# Tuning a nanobody against a DUF2277 domain-containing protein

A phenylalanine next to the C-terminus stood out in the arginine-rich site on this target, a DUF2277 domain-containing protein.

Target sequence: MCRNIKTLFNFEPPATEDEIRASALQFVRKLSGFNTPSQANAAAFARAVDDVADVARTLLASLQTQAEPRNRDVEAEKARERSRARFG

Starting nanobody: QVQLQESGGGLVQAGGSLRLSCAASGTIENIVAMGWYRQAPGKEREFVAAILDDGTTYYADSVKGRFTISRDNAKNTVYLQMNSLKPEDTAVYYCAVYEYYLGVDEDYEYWGQGTQVTVSS

Predicted starting complex, target first:
């Protein structure tokens, strides 16, 4: 299943390091075609995830907006709705 | 980023009980659901039970009244109490954890390596 990379900018509280890395991982998986790297490719794969995350973190720290931040509780409820559909 | 450690499987006689545990560790952000699946030889993996972060529980019809799912939020651990076990419950039991991240429209699914449960008649 191909996962979308969604907007991380302008949430309260802000995107965490793990959230930035999850997006970077999804990007690297998409480009490389590997969901999980082999032992031989593990170092290159990990380096790529780190580098993409660093670029993303810098971008997010540099952006400005007058729009009100989005609420993380809304995101939590969306996740619960997905689980209810999965199990219910 | 999430690692799962299952325990509690084994061999038990019909009518007996087992308690499975699955501890989640690593960088844990937002676990919305934890659950158990099982796969018997020659069959597809099937749902057993799940519990959401708000305490809501779900059970497959085949285990209702015999199995109880619970979680310990302090330990990020899910439990499956299995009572009145039947030979038909023989399977590899897998822990599953569903984590969401801000900005990702789908949950990340994490799976344990499985623990064998064998119920002898």
């Amino acid at each position: 299943m191909c996962r979308n990379i969604k907007t991380l900018f302008n949430f309260e509280p802000p995107a965490t390091e793990d959230e930035i890395r999850a997006s970077a991982l999804q990007f690297v998986r998409k480009l490389s075609g590997f969901n999980t790297p082999s032992q031989a490719n593990a170092a290159a794969f990990a380096r790529a995830v780190d580098d993409v995350a660093d670029v993303a973190r810098t971008l997010l720290a540099s952006l400005q907006t007058q729009a009100e931040p989005r609420n993380r509780d809304v995101e939590a409820e969306k996740a619960r709705e997905r689980s209810r559909a999965r199990f219910g | 980023q999430v690692q799962l450690q299952e325990s509690g499987g084994g061999l038990v006689q019909a009518g007996g009980s087992l308690r499975l545990s699955c501890a989640a560790s690593g960088t844990i952000e937002n676990i919305v659901a934890m659950g158990w699946y099982r796969q018997a030889p020659g069959k597809e993996r099937e749902f057993v039970a799940a519990i959401l972060d708000d305490g809501t529980t779900y059970y497959a019809d085949s285990v209702k009244g015999r199995f109880t799912i619970s979680r310990d939020n302090a330990k990020n651990t899910v439990y499956l109490q299995m009572n009145s076990l039947k030979p038909e419950d023989t399977a590899v039991y897998y822990c599953a954890v569903y984590e969401y991240y801000l900005g990702v429209d789908e949950d990340y699914e994490y799976w344990g390596q499985g623990t064998q449960v064998t119920v002898s008649s």

That residue, target Phe87, lay among the binder's Ala33, Phe47, Ala50, Leu52, Tyr58 and Tyr98, numbered sequentially along the chain. All structures and binding outcomes here were computed, not measured. Each mutant was built on the running best and compared with it, and its swaps were carried forward only where stated.

## Alanine 33 to aspartate and leucine 52 to proline

Alanine 33 was swapped to aspartate and leucine 52 to proline, and predicted binding declined. Ala33 in CDR1 had touched target Phe87, and Leu52 in CDR2 target Ser83 and Phe87. The mutant could not be placed reliably. Either a charge beside the ring or a constrained backbone may have been responsible.

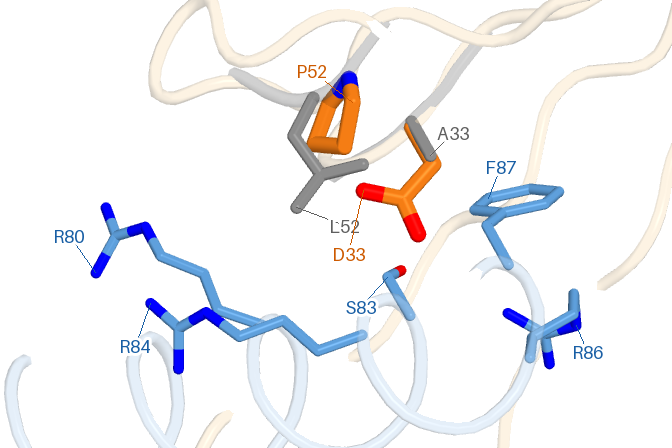
Alanine 33 to aspartate and leucine 52 to proline on the earlier pose, with old side chains gray, new ones orange and target residues, including Ser83 and Phe87, blue. Here and below, any dashes link polar atoms that lie close in one sampled model; the text follows the consensus of the predictions, so the two can differ.

## Aspartate 105 to lysine

For predicted binding, aspartate 105 to lysine was about neutral. This CDR3 aspartate had only grazed target Lys6 and Arg82, whereas the lysine made a backbone hydrogen bond to Arg82. New contacts elsewhere with target Arg3 and Lys6 brought no clear advantage.

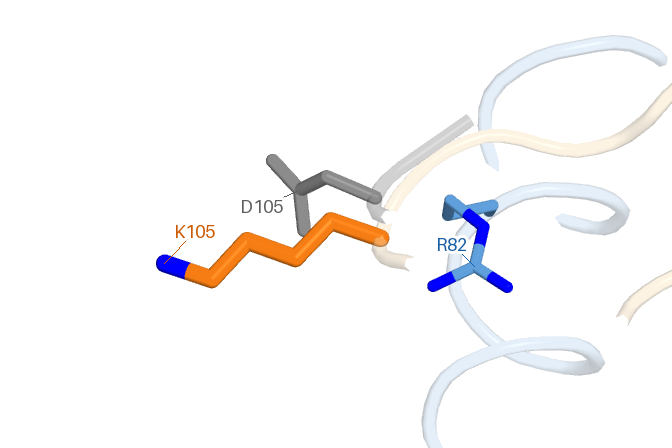
Aspartate 105 to lysine near target Arg82, with the old binder laid onto the new pose.

## Valine 104 to glutamine

Applied to the running best, valine 104 to glutamine favored predicted binding and was kept. The CDR3 valine had scarcely reached target Asn4 and Lys6. Glutamine rested against target Ala22 and hydrogen-bonded to Gln26, while binder Leu102 gained contact with target Leu8, suggesting a better-seated loop.

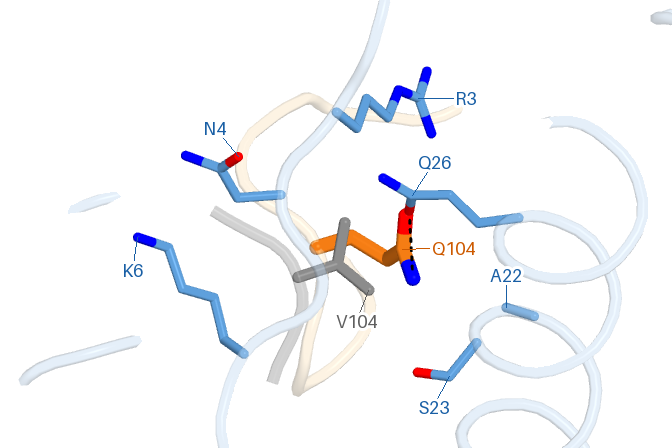
Valine 104 to glutamine among target Asn4, Lys6, Ala22 and Gln26.

## Leucine 52 to glutamate

Leucine 52 was swapped to glutamate, and the predicted outcome was a steep decline. Leucine had lain against target Ser83 and Phe87, and no dependable pose emerged without it. A carboxylate was probably a poor substitute for hydrocarbon beside the aromatic ring.

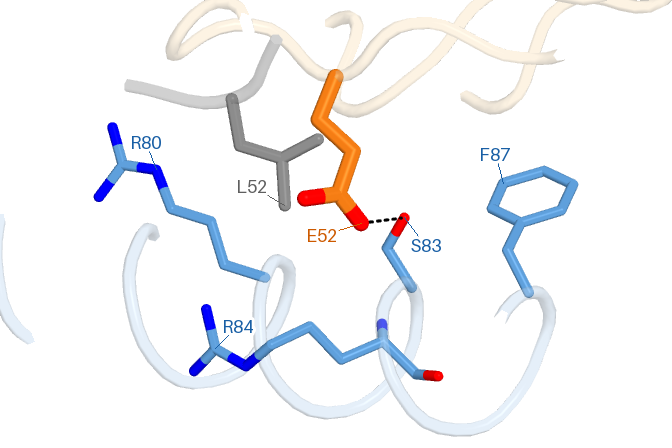
Leucine 52 to glutamate beside target Ser83 and Phe87.

## Tyrosine 100 to histidine

For modelled binding, tyrosine 100 to histidine was detrimental. The CDR3 tyrosine had covered target Glu75, Ala76 and Ala79. Histidine retained only Ala79 and added a hydrogen bond to target Arg82 as the pose shifted. New salt bridges elsewhere apparently did not make up for the smaller ring's poorer coverage of the helix.

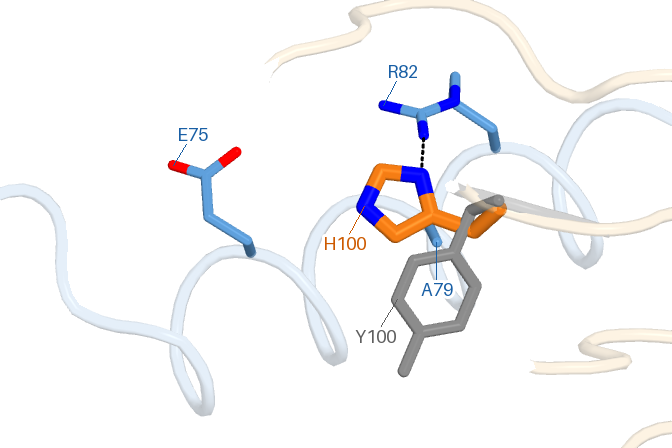
Tyrosine 100 to histidine near target Glu75, Ala79 and Arg82, with the old binder laid onto the new pose.

## Tyrosine 58 to threonine

In the running best, tyrosine 58 to threonine strongly disfavored predicted binding. The CDR2 ring had leaned on target Phe87 and Gly88, and the mutant's placement was uncertain. Threonine was probably too short to cover the target's tail.

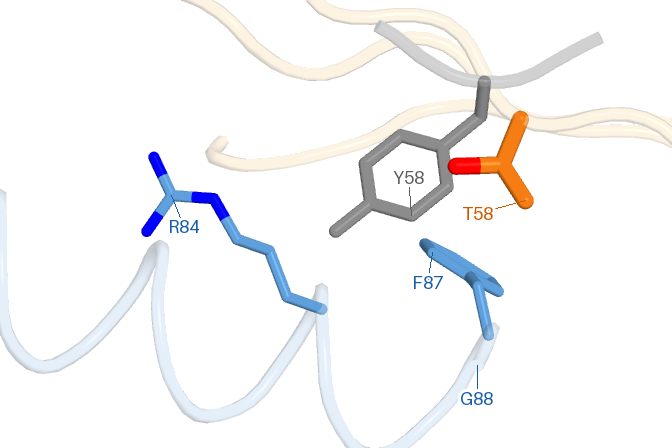
Tyrosine 58 to threonine beside target Arg84, Phe87 and Gly88.

## Tyrosine 98 to aspartate

Tyrosine 98 was changed to aspartate, and computed binding fell sharply. This CDR3 tyrosine had contacted target Arg86 and Phe87. Although aspartate can pair with arginine, no convincing complex formed, suggesting that the broad ring mattered more than an opposite charge.

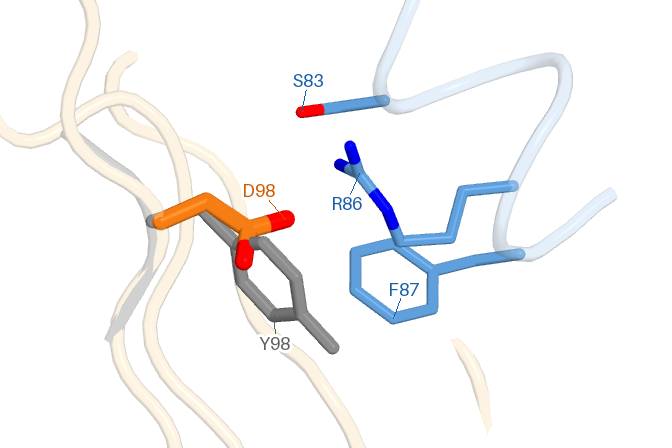
Tyrosine 98 to aspartate on the earlier pose, near target Ser83, Arg86 and Phe87.

## Alanine 50 to proline and tyrosine 58 to methionine

Together, alanine 50 to proline and tyrosine 58 to methionine were highly detrimental to predicted binding. Both original CDR2 residues had bordered target Phe87, and the mutant lacked a reliable pose. Proline may have distorted the strand, or methionine may have replaced the flat ring poorly.

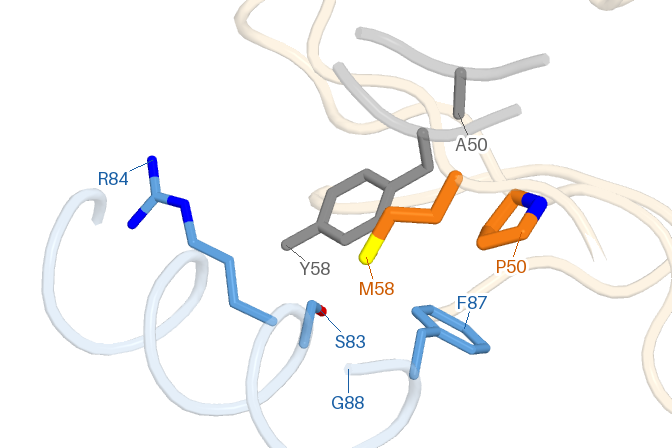
Alanine 50 to proline and tyrosine 58 to methionine around target Phe87 and Gly88.

## Tyrosine 101 to arginine and glutamine 104 to valine

Applied together, tyrosine 101 to arginine and glutamine 104 to valine favored predicted binding. Both were kept, undoing the earlier swap at 104. Like the tyrosine, Arg101 in CDR3 lay against target Asp18, Glu19 and Ala22. Val104 gave up the hydrogen bond but touched target Ala22 and Gln26.

A positive charge plausibly suited the acidic patch, although no salt bridge appeared and the arginine was never tested alone. Elsewhere, binder Glu29 lost a like-charge approach to target Asp18, while binder Glu99 acquired one.

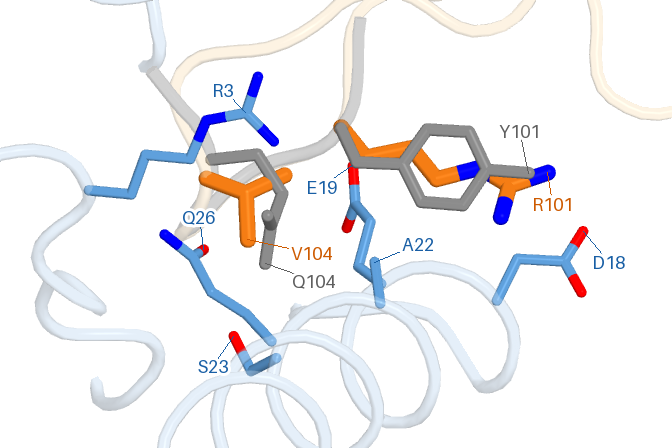
Tyrosine 101 to arginine and glutamine 104 to valine along target Asp18, Glu19, Ala22 and Gln26.

## Aspartate 53 to serine

Aspartate 53 was swapped to serine, and the outcome was a predicted improvement that was carried forward. This CDR2 position traded a salt bridge with target Arg80 for a hydrogen bond. Binder Val32 and Asp54 gained packing against Arg80, binder Tyr58 reached target Arg84, and binder Glu99 no longer sat close to target Asp18. The smaller residue may have let its neighbors settle closer.

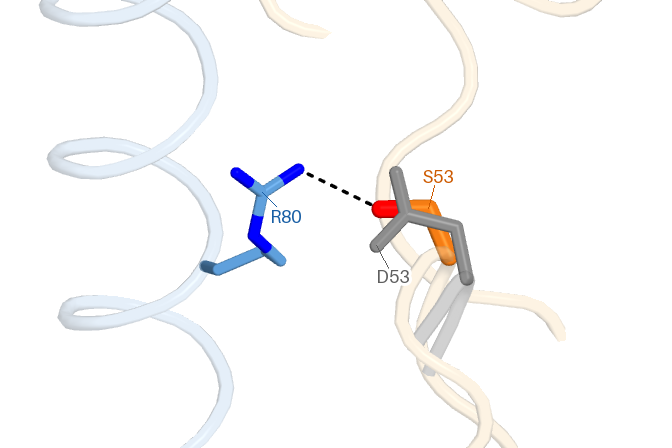
Aspartate 53 to serine beside target Arg80.

## Tyrosine 58 to phenylalanine and aspartate 105 to serine

For computed binding, tyrosine 58 to phenylalanine with aspartate 105 to serine was detrimental. Phenylalanine preserved the contacts with target Arg84, Phe87 and Gly88. Binder Asp105 had by now formed salt bridges to target Lys6 and Arg82, but serine offered only a backbone hydrogen bond to Arg82. The lost charge was a plausible cause, though neither swap was isolated.

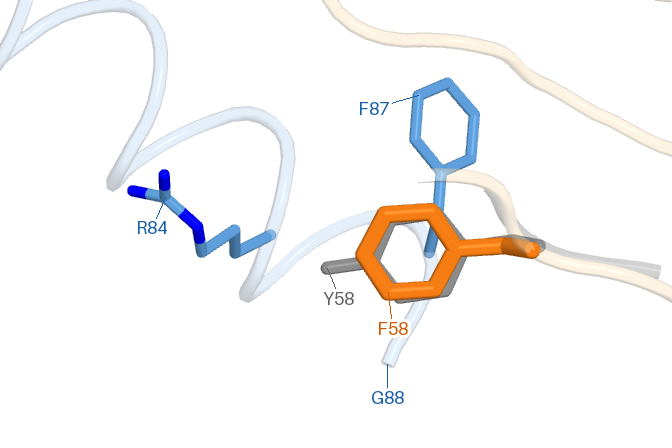
Tyrosine 58 to phenylalanine beside target Arg84, Phe87 and Gly88.

## Aspartate 54 to tryptophan and glycine 103 to isoleucine

Applied to the running best, aspartate 54 to tryptophan and glycine 103 to isoleucine heavily disfavored modelled binding. Asp54 in CDR2 had made a salt bridge with target Arg84, and Gly103 in CDR3 a backbone-to-backbone hydrogen bond with target Lys6. No trustworthy pose remained, perhaps through lost charge or added bulk.

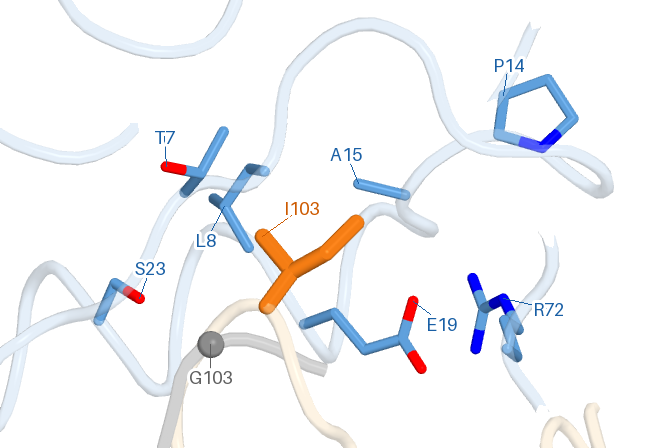
Glycine 103 to isoleucine on the earlier pose, near target Thr7, Leu8 and Glu19.

## Glutamate 29 to aspartate and aspartate 105 to phenylalanine

Glutamate 29 was swapped to aspartate and aspartate 105 to phenylalanine, and predicted binding dropped greatly. Position 29 in CDR1 had no steady contact in either form. Binder Phe105 touched target Lys6 and made a backbone hydrogen bond to Arg82, but the salt bridges were gone. That loss may have contributed, though an effect from position 29 could not be excluded.

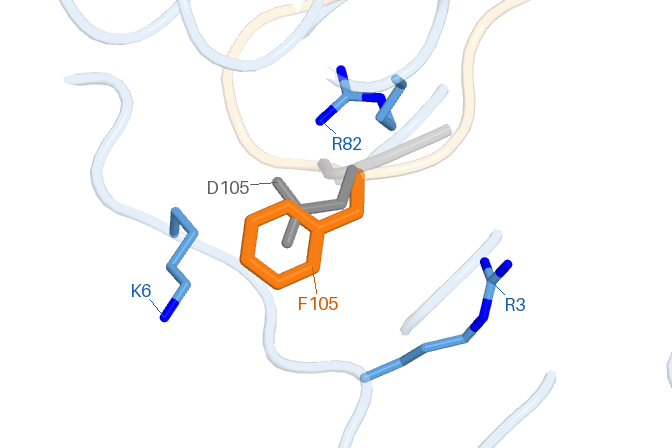
Aspartate 105 to phenylalanine among target Arg3, Lys6 and Arg82.

## Asparagine 30 to methionine

For predicted binding, asparagine 30 to methionine was severely detrimental. The CDR1 asparagine had hydrogen-bonded to target Glu19 and Arg72, and the mutant could not be positioned with confidence. An amide both donates and accepts hydrogen bonds, a role methionine probably could not fill.

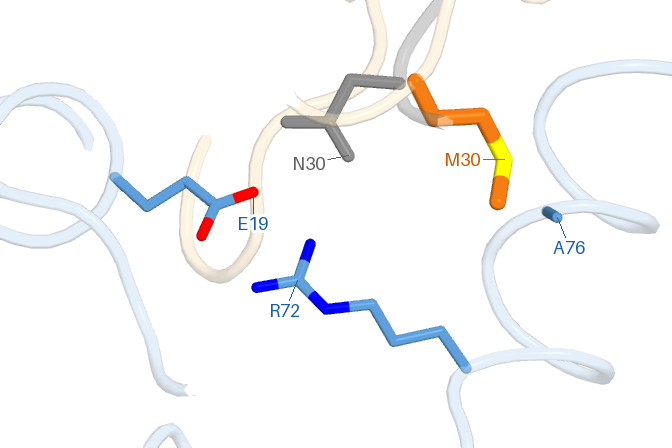
Asparagine 30 to methionine on the earlier pose, near target Glu19, Arg72 and Ala76.

## Leucine 102 to valine

In the running best, leucine 102 to valine strongly disfavored computed binding. Valine kept this CDR3 position's contacts with target Phe11, Glu19, Arg72 and Glu75 but lost Leu8 and Ala15. Salt bridges from binder Asp105 to target Arg82 and binder Glu106 to target Arg29 also vanished. Leucine's extra reach seemed to anchor the loop.

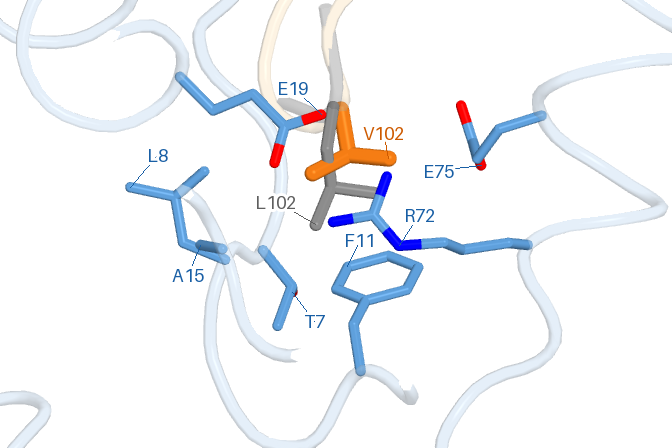
Leucine 102 to valine among target Leu8, Phe11, Ala15, Glu19 and Arg72.

## Glutamate 106 to tyrosine

Glutamate 106 was changed to tyrosine, and the predicted outcome was a decline. A CDR3 salt bridge to target Arg29 gave way to glancing contact with target Gln26 and Arg82, and binder Asp105 lost its bridge to target Lys6. An acid appeared to suit this basic surface better than a neutral ring.

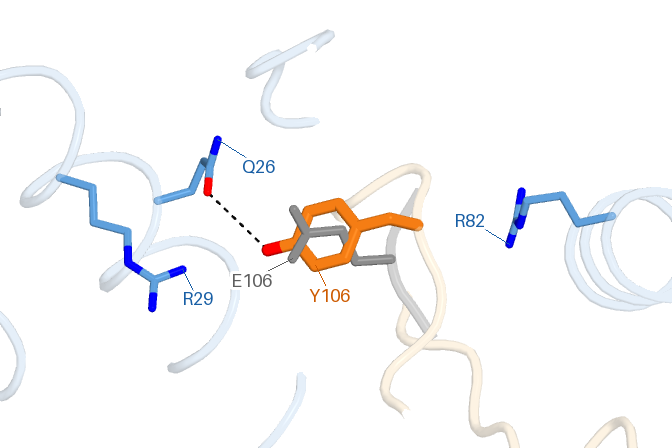
Glutamate 106 to tyrosine near target Gln26, Arg29 and Arg82.

## Valine 104 to asparagine

For modelled binding, valine 104 to asparagine was highly detrimental. Valine had rested on target Ala22 and Gln26, and the mutant had no well-defined pose. Polarity alone could not explain this, since glutamine had helped in an earlier background. Asparagine perhaps lacked both glutamine's reach and valine's nonpolar surface.

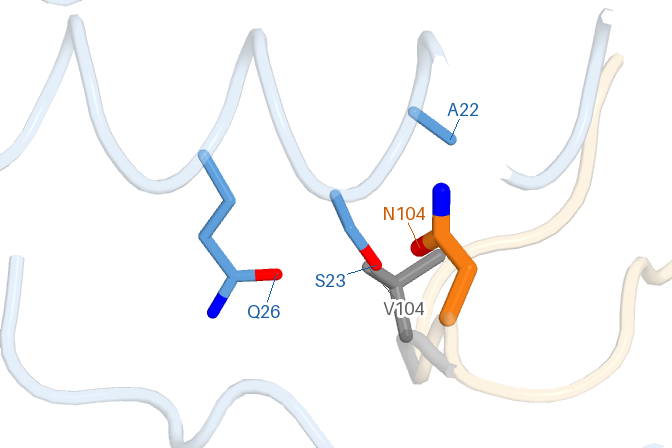
Valine 104 to asparagine on the earlier pose, near target Ala22, Ser23 and Gln26.

## Aspartate 54 to tryptophan and glycine 103 to tryptophan

Applied together, aspartate 54 to tryptophan and glycine 103 to tryptophan greatly disfavored predicted binding. The original residues had engaged target Arg80, Arg84 and Lys6, and no credible complex emerged without them. Crowding was plausible, but both mutants at binder position 103 also carried Trp54, so the cause stayed unresolved.

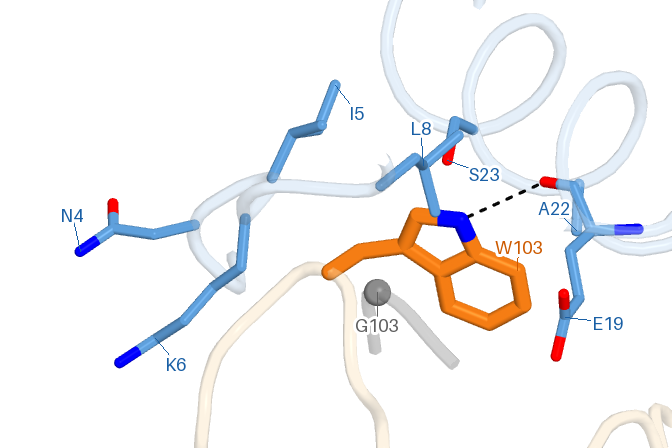
Glycine 103 to tryptophan among target Lys6, Leu8, Glu19 and Ala22.

## The overall best design

Final sequence: QVQLQESGGGLVQAGGSLRLSCAASGTIENIVAMGWYRQAPGKEREFVAAILSDGTTYYADSVKGRFTISRDNAKNTVYLQMNSLKPEDTAVYYCAVYEYRLGVDEDYEYWGQGTQVTVSS

The best design differed from the start by aspartate 53 to serine and tyrosine 101 to arginine. Its predicted binding was far better, and its interface was modelled with moderate confidence.

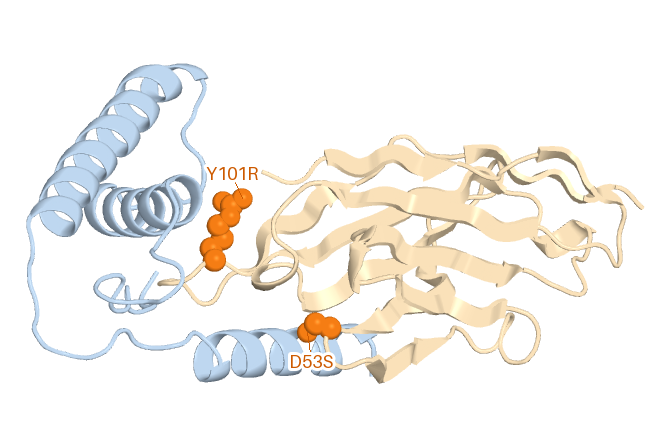
The final complex, with the target pale blue, the binder pale orange and binder Ser53 and Arg101 as orange spheres.

## What this target wants

Around target Phe87, the predictions favored an uncharged enclosure, with binder Leu52 and aromatic rings at 58 and 98. In CDR3 they favored Tyr100 across the helix, Leu102 reaching target Leu8 and Ala15, and valine or glutamine at 104 against target Ala22.

Among the binder's polar positions, the preferred design placed Asn30 between target Glu19 and Arg72, Arg101 beside target Asp18 and Glu19, and acids at 54 and 105 to 107 against basic target residues. At binder position 53, a small hydrogen-bonding serine was preferred even to a salt bridge.

The predictions argued against acids beside target Phe87, shortening the binder's main packing residues, methionine at 30, asparagine at 104 and tyrosine at 106. Prolines in CDR2 and bulky residues at 54 and 103 also looked risky, though that evidence came only from paired swaps.